How can a small binder cover a greasy patch of protein while also satisfying the charges and backbone groups around it? This site on a RelE family toxin, from a type II toxin-antitoxin system of Micrococcales, combines nonpolar side chains on helices, an exposed strand, and both acidic and basic residues. The binder is a 121-residue nanobody. All structures and binding outcomes here are computational predictions, and none comes from an assay.

Target sequence: MSDTPSEDRAGDPGAWNVEVTGPALSWFRQLPEKAAAAIVEFVTGPLADNPRRLSKPLTNELLGLRTARRGDYRVLFTLDPEQHVLYVHRIEHRSSVYKAR

Starting nanobody: EVQLVESGGGLVQPGGSLTLSCAASGFTFGDYSMAWYRQAPGKKRELVAGISSRGLKGYMDSVKGRFTISRDNAKNSVYLQMNSLRAEDTAVYYCARARSPGSLWVYLDHWGQGTLVTVSS

In silico complex, binder last:
């Protein structure tokens, strides 16, 4: 239903517009439908409202990539302050145990 | 009965523009993600753009910056504004609906009959 109160957005350009990139759509196709829906709710709600607070930069600052955790997944994204757009690039499963199998 | 009817296709020169429309009926339109797909002769149908019920948008890389998806829930319609058209954009364009409320536009169960876009060089 409703993600966050909309009152903060009325006179403030706080909430970011969210787009998924082509590569991110490929990652979404690999997710269980329910997990994909939860990630969409996260990126369009709490993350869009305060992306810097709910994320941390990756070690390579030149790329401007940030990561945010939602459950067993992490969302890799960038911000475009001029357009006020949050671009989702990748959804990854968090567990390195999966990759060590 | 779910019904999706595309319109707005036609013949256009390279660099030109077209707006595709999809009129939807038979379901609660505002609850569903919608998408545009396209299929060129002899090729697989591919996603072009999608839009969620909350207005989240996504584009395949080859159309990003040239195409814009939008929706008007009051008119039960989804649109695709296509600018800077290229010969490679020639295809039948299909409107599609996500299979359940809240699903993203990569899980689809209903399709329109398509509208042909021809970009002649």
């Amino acid at each position: 239903m409703s993600d966050t109160p909309s009152e903060d957005r009325a006179g403030d350009p706080g909430a970011w517009n969210v787009e998924v990139t082509g590569p991110a759509l490929s990652w979404f196709r690999q997710l269980p439908e329910k997990a994909a829906a939860a990630i969409v709710e996260f990126v369009t709600g709490p993350l869009a409202d305060n992306p810097r607070r709910l994320s941390k930069p990756l070690t390579n600052e030149l790329l401007g990539l940030r990561t945010a955790r939602r459950g067993d997944y992490r969302v890799l994204f960038t911000l475009d302050p001029e357009q006020h757009v949050l671009y989702v690039h990748r959804i990854e499963h968090r567990s390195s145990v999966y990759k060590a199998r | 009965e779910v019904q999706l009817v595309e319109s707005g296709g036609g013949l256009v020169q390279p660099g030109g523009s077209l707006t595709l429309s999809c009129a939807a009926s038979g379901f609660t339109f505002g609850d569903y993600s919608m998408a545009w797909y396209r299929q060129a002769p002899g090729k697989k149908r591919e996603l072009v753009a999608g839009i969620s019920s909350r207005g989240l948008k996504g584009y395949m890389d080859s159309v990003k910056g040239r195409f814009t998806i939008s929706r008007d829930n009051a008119k039960n319609s989804v649109y695709l504004q296509m600018n800077s058209l290229r010969a490679e954009d020639t295809a039948v364009y299909y409107c599609a609906r996500a299979r359940s409320p809240g699903s993203l536009w990569v899980y689809l169960d209903h399709w329109g009959q398509g509208t042909l876009v021809t970009v002649s060089s």

Numbering is sequential along each chain, with no antibody scheme applied. The nanobody meets the toxin mainly through its CDR2 and CDR3 loops. Every substitution is in the nanobody, and each mutant is compared with the reference, the best design so far.

## Mutant 1

Problem: Does L56M in CDR2 make the nanobody a better binder?

Solution: Yes, it is predicted to be far better, and it becomes the reference. Leucine lies against target V18, E19, V20, V40 and T44, and methionine keeps all but E19. The contacts alone do not explain the gain, though a flexible, unbranched chain may fit this largely nonpolar patch more comfortably.

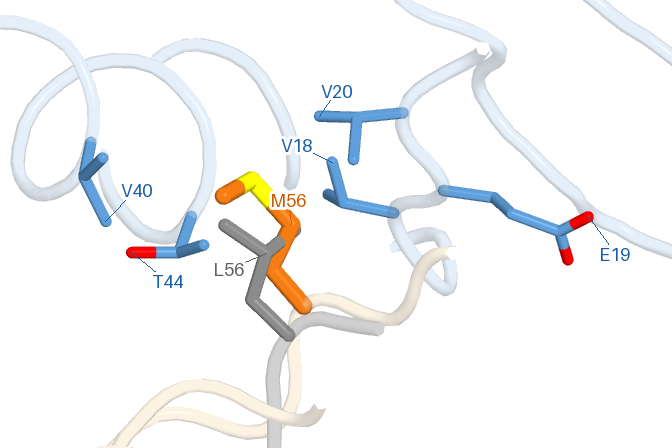
L56M is shown with the old side chain gray, the new one orange, and target V18, E19, V20, V40 and T44 blue. Throughout, dashed lines are the polar contacts of just the one model drawn; the discussion ignores those that don't recur across predictions.

## Mutant 2

Problem: Do S52W and Y59N in CDR2 tighten or loosen the modelled complex?

Solution: They loosen it. Tryptophan rests on target V40, E41 and T44, a surface serine hardly reaches, but asparagine gives up tyrosine's contact with target E19. The salt bridge from binder K64 to E19 also disappears. These losses may outweigh the added packing.

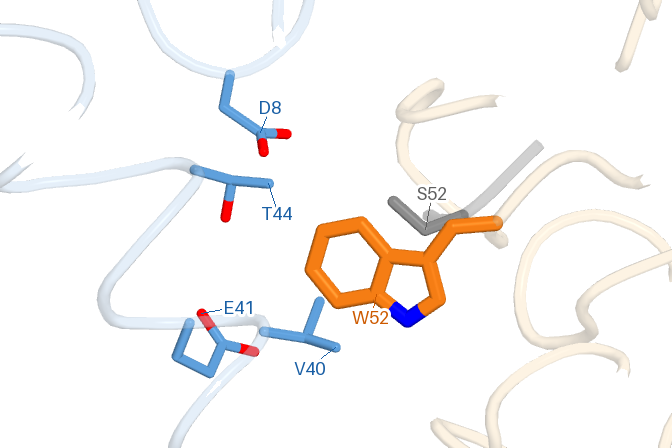
S52W is shown with target V40, E41 and T44.

## Mutant 3

Problem: How would S52V and M56T in CDR2 change the interaction?

Solution: They are predicted to weaken it greatly. No reliable pose emerges, so the new contacts are unknown. Short, polar threonine may fill methionine's place poorly, but the two substitutions cannot be separated.

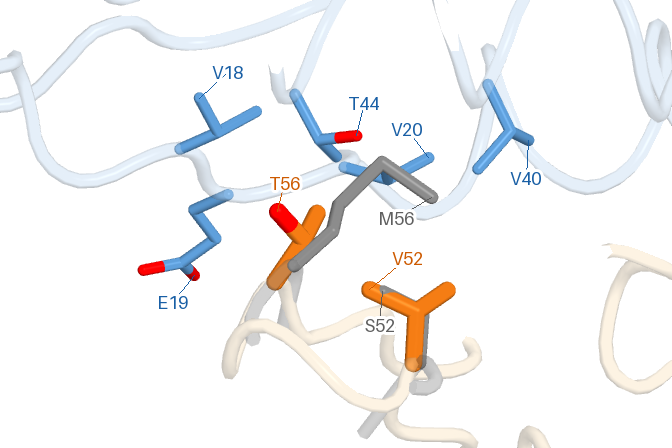
M56T and S52V are shown with target V18, V20, V40 and T44.

## Mutant 4

Problem: Which binds more strongly, the reference or a mutant with R54L in CDR2 and Y107D in CDR3?

Solution: Neither; they look about equivalent in the model, and the reference stays. Leucine keeps arginine's contact with target T44 and adds E41. Tyrosine only grazes target R29, and aspartate finds no steady partner. The pose shifts, and new packing on target F28 and L25 may offset lost salt bridges to E19 and E33.

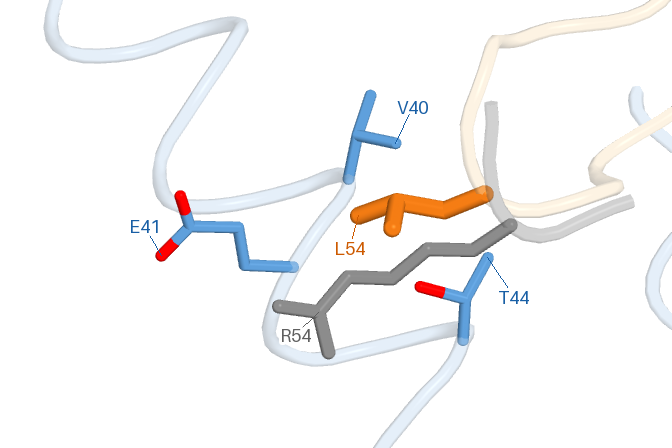
R54L is shown with target V40, E41 and T44.

## Mutant 5

Problem: Does R99N in CDR3 make a better binder?

Solution: No, it is predicted to make a worse one. Arginine forms a salt bridge with target E33, which the shorter, neutral asparagine scarcely reaches. Binder S103 also loses its hydrogen bond to E33, so poorer pairing with this acid is a plausible cause.

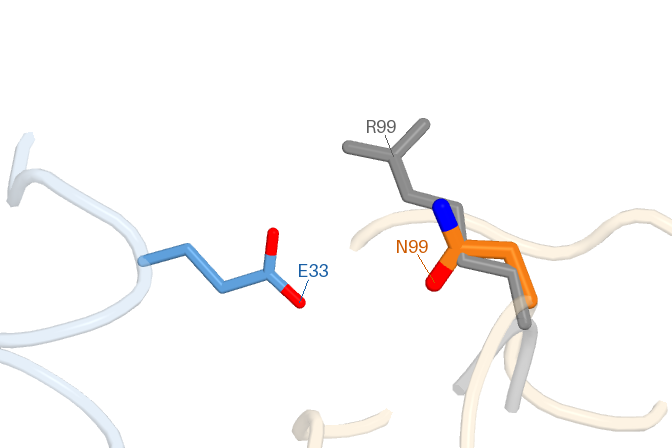
R99N is shown with target E33.

## Mutant 6

Problem: In the model, do M56W in CDR2 and V106Q in CDR3 tighten or loosen the complex?

Solution: They loosen it greatly. Tryptophan trades target T44 for nonpolar neighbours including F28 and V43, while glutamine keeps target R29 and adds L25. However, the pose shifts, and the links from binder K64 to target E19 and binder S103 to target E33 break. The large ring may fit only by displacing the nanobody.

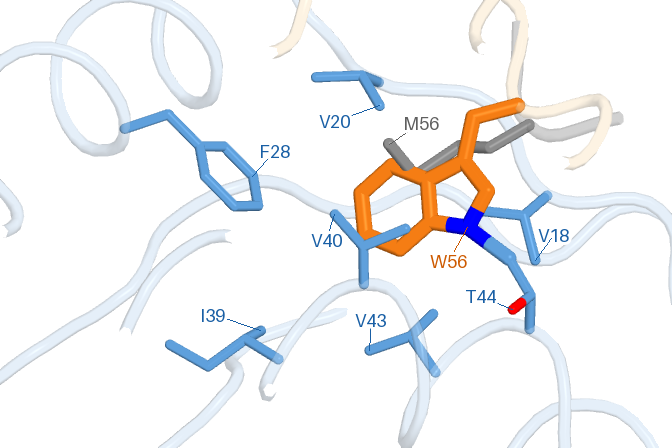
M56W is shown with target V18, V20, F28, V40 and V43.

## Mutant 7

Problem: How would G58E in CDR2 and Y107T in CDR3 change the interaction?

Solution: They are expected to weaken it greatly. Glycine just brushes target V20, whereas glutamate lies against V20 and L25 and hydrogen-bonds to the G22 backbone. Threonine makes no lasting contact, and binder K64 and S103 again lose their partners. Placing a charge against nonpolar residues may be part of the cost.

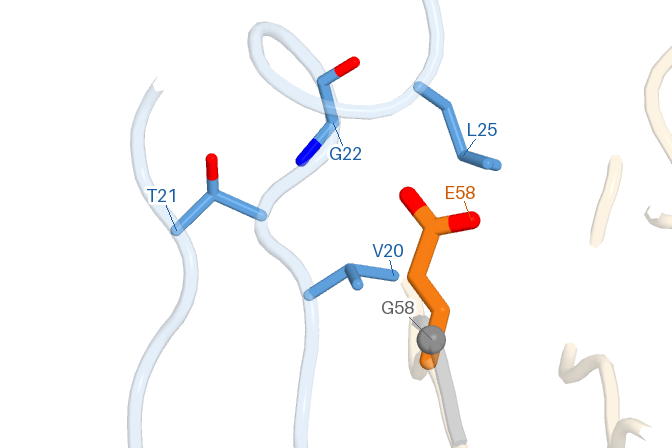
G58E is shown with target V20, G22 and L25.

## Mutant 8

Problem: Which binds more strongly, the CDR3 mutant L104S or the reference?

Solution: The reference does, by a large predicted margin. Leucine sits against target F28, while serine only skims A36. This single substitution suggests that covering the aromatic ring with a nonpolar side chain matters greatly.

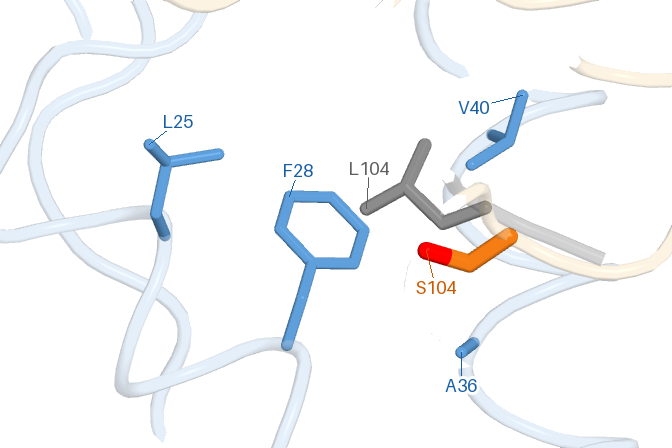
L104S is shown with target L25, F28, A36 and V40.

## Mutant 9

Problem: Do G58L and Y59E in CDR2 make a better binder?

Solution: No, the prediction is a worse one. Leucine adds packing against target V20 and L25, but glutamate loses tyrosine's hold on target E19. The two acids may repel, or position 58 may need glycine's small size.

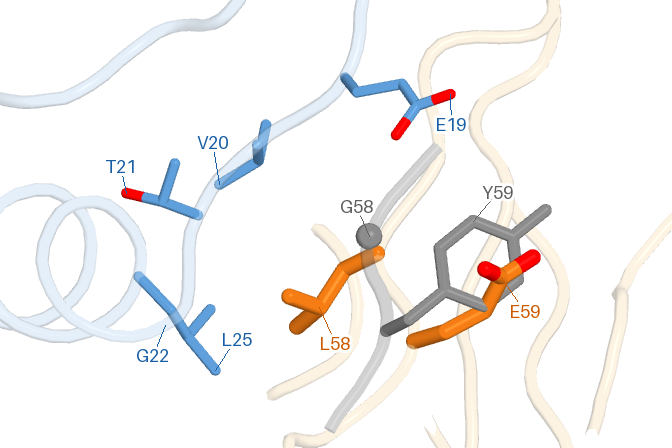
G58L and Y59E are shown with target E19, V20 and L25.

## Mutant 10

Problem: Do R54Y and Y59N in CDR2 tighten or loosen the modelled complex?

Solution: They loosen it greatly. Binder position 54 still touches target T44, but asparagine leaves target E19, and binder K64 loses its salt bridge. Every mutant replacing Y59 fares worse, which implicates that ring, although it is never changed alone.

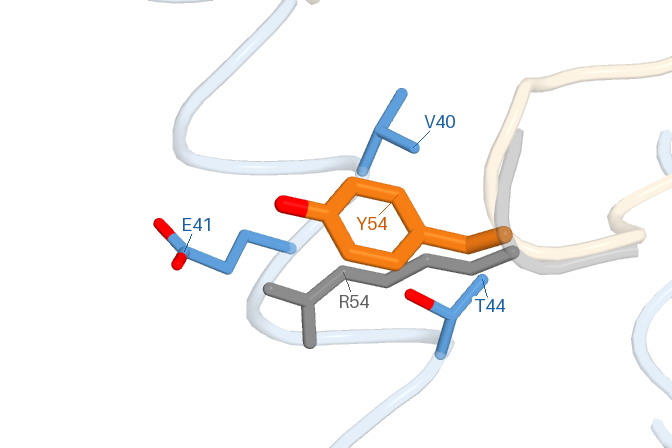
R54Y is shown with target V40, E41 and T44.

## Mutant 11

Problem: How would S100A and V106D in CDR3 change the interaction?

Solution: They are predicted to weaken it. Aspartate keeps valine's contact with target R29 and adds a salt bridge, while alanine loses serine's hydrogen bond to target E33. The new charge pair may not repay the cost of shedding water, though either substitution could be responsible.

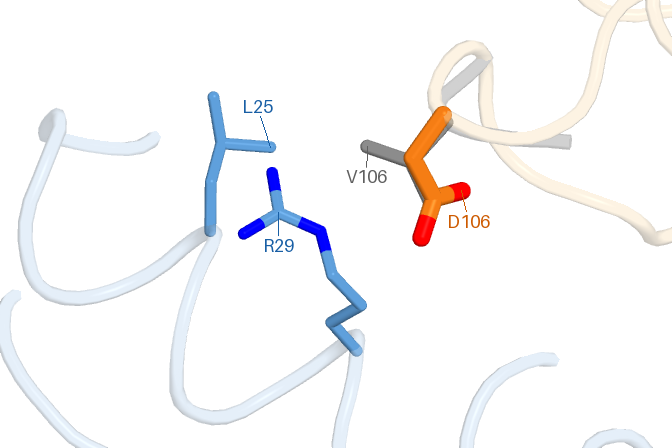
V106D is shown with target L25 and R29.

## Mutant 12

Problem: Which binds more strongly, the reference or a mutant with K57W in CDR2 and W105F in CDR3?

Solution: The mutant appears stronger in the model and becomes the reference. Tryptophan retains lysine's backbone hydrogen bonds to target V18 and V20, lies across N17 and E19, and hydrogen-bonds to E19. Binder G55 gains a backbone bond to target V18. At 105, phenylalanine keeps target L25 but lets go of V20. A fuller grip on the strand probably explains the gain, though neither substitution is tried alone.

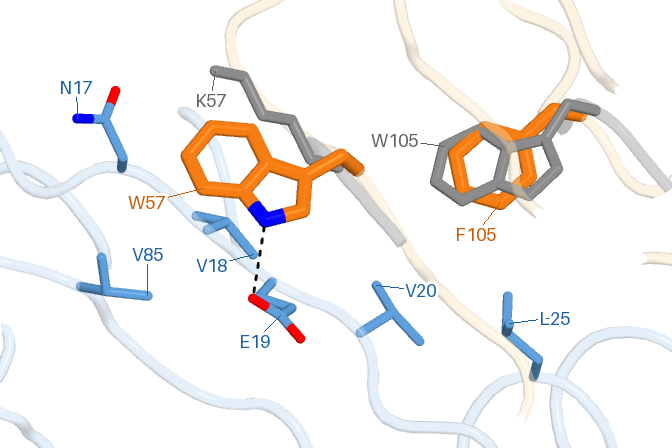
K57W and W105F are shown with target N17, V18, E19, V20 and L25.

## Mutant 13

Problem: Do M56Y in CDR2 and G102N in CDR3 make a better binder?

Solution: No, the computed result is far worse. Tyrosine loses methionine's contacts with target V20 and F28, while asparagine, like glycine, hardly meets the target. A rigid ring again seems poorly suited to position 56, though losing glycine could also strain CDR3.

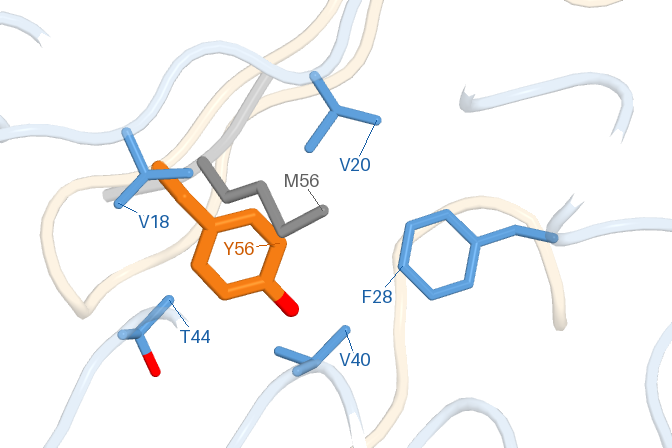
M56Y is shown with target V18, V20, F28, V40 and T44.

## Mutant 14

Problem: Does S52Q in CDR2 tighten or loosen the complex?

Solution: Neither; modelled binding is about the same, and the reference stays. Serine has no steady target contact and glutamine only brushes target V40, which suggests that neither contributes much.

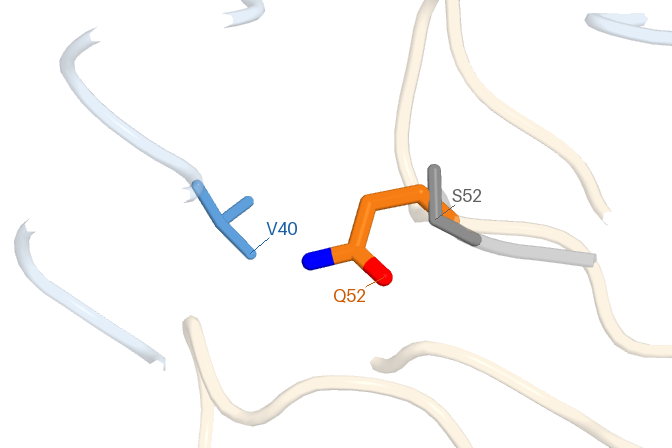
S52Q is shown with target V40.

## Mutant 15

Problem: How would S52Q in CDR2 together with V106L in CDR3 change the interaction?

Solution: They are predicted to strengthen it, and both enter the reference. Valine touches target R29, while the longer leucine also reaches F28. The pose shifts, binder M56 leaves F28, and glutamine still only grazes target V40. Since S52Q alone changes little, leucine's added nonpolar contact is the likely source of the gain.

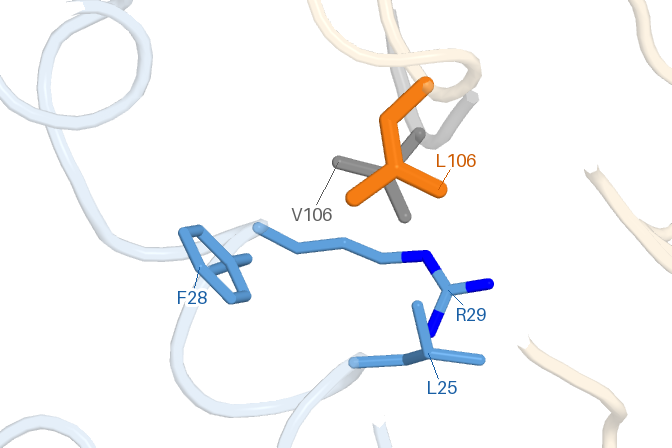
V106L is shown with target L25, F28 and R29.

## Mutant 16

Problem: Which binds more strongly, the reference or a mutant with S103A and Y107F in CDR3?

Solution: Neither; they are predicted to be about equal, so the reference stays. Alanine drops serine's hydrogen bond to target E33, and phenylalanine rests on target E33 and A36 as tyrosine does. Both hydroxyl groups seem dispensable here.

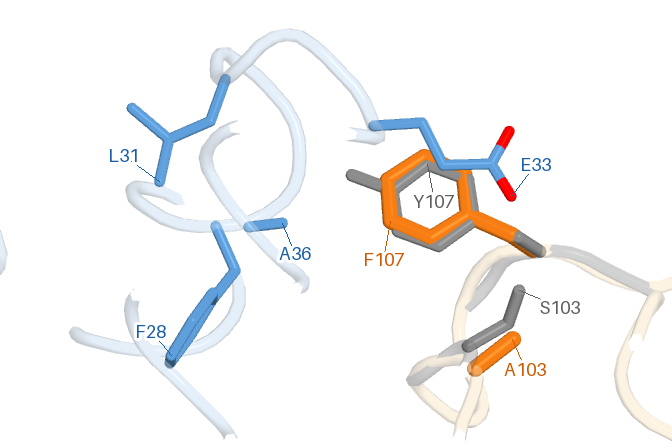
Y107F and S103A are shown with target F28, L31, E33 and A36.

## What the target wants

The best design overall carries S52Q, L56M, K57W, W105F and V106L. It is predicted to bind far better than the start, with a confidently modelled interface.

Final nanobody: EVQLVESGGGLVQPGGSLTLSCAASGFTFGDYSMAWYRQAPGKKRELVAGIQSRGMWGYMDSVKGRFTISRDNAKNSVYLQMNSLRAEDTAVYYCARARSPGSLFLYLDHWGQGTLVTVSS

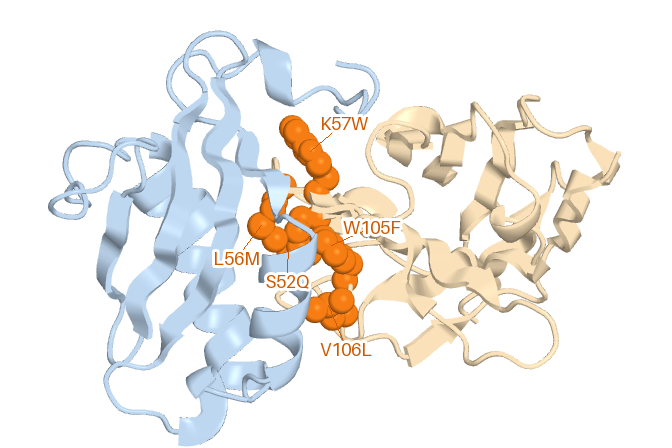
The final complex is shown with the target pale blue, the binder pale orange, and side chains that differ from the start as orange spheres.

In CDR2, the predictions favor flexible, nonpolar methionine at 56, against target V18, V20, V40 and T44. They also favor backbone pairing of binder 55 and 57 with the target strand, with tryptophan at 57 covering target N17 and E19.

In CDR3, they favor leucines at 104 and 106 against target F28, an aromatic ring at 105 against target L25, and arginine at 99 opposite target E33. Binder G58, Y59 and the framework's K64, which pairs with target E19, appear worth keeping on less direct evidence. Binder positions 52, 54, 103 and 107 tolerate some change.

The predictions disfavor a small polar residue at binder 104 and a short neutral one at 99. In paired substitutions, they also disfavor rings or threonine at 56 and acids at 58, 59 or 106. Extra contacts alone do not ensure better predicted binding, especially when existing ones are lost in exchange.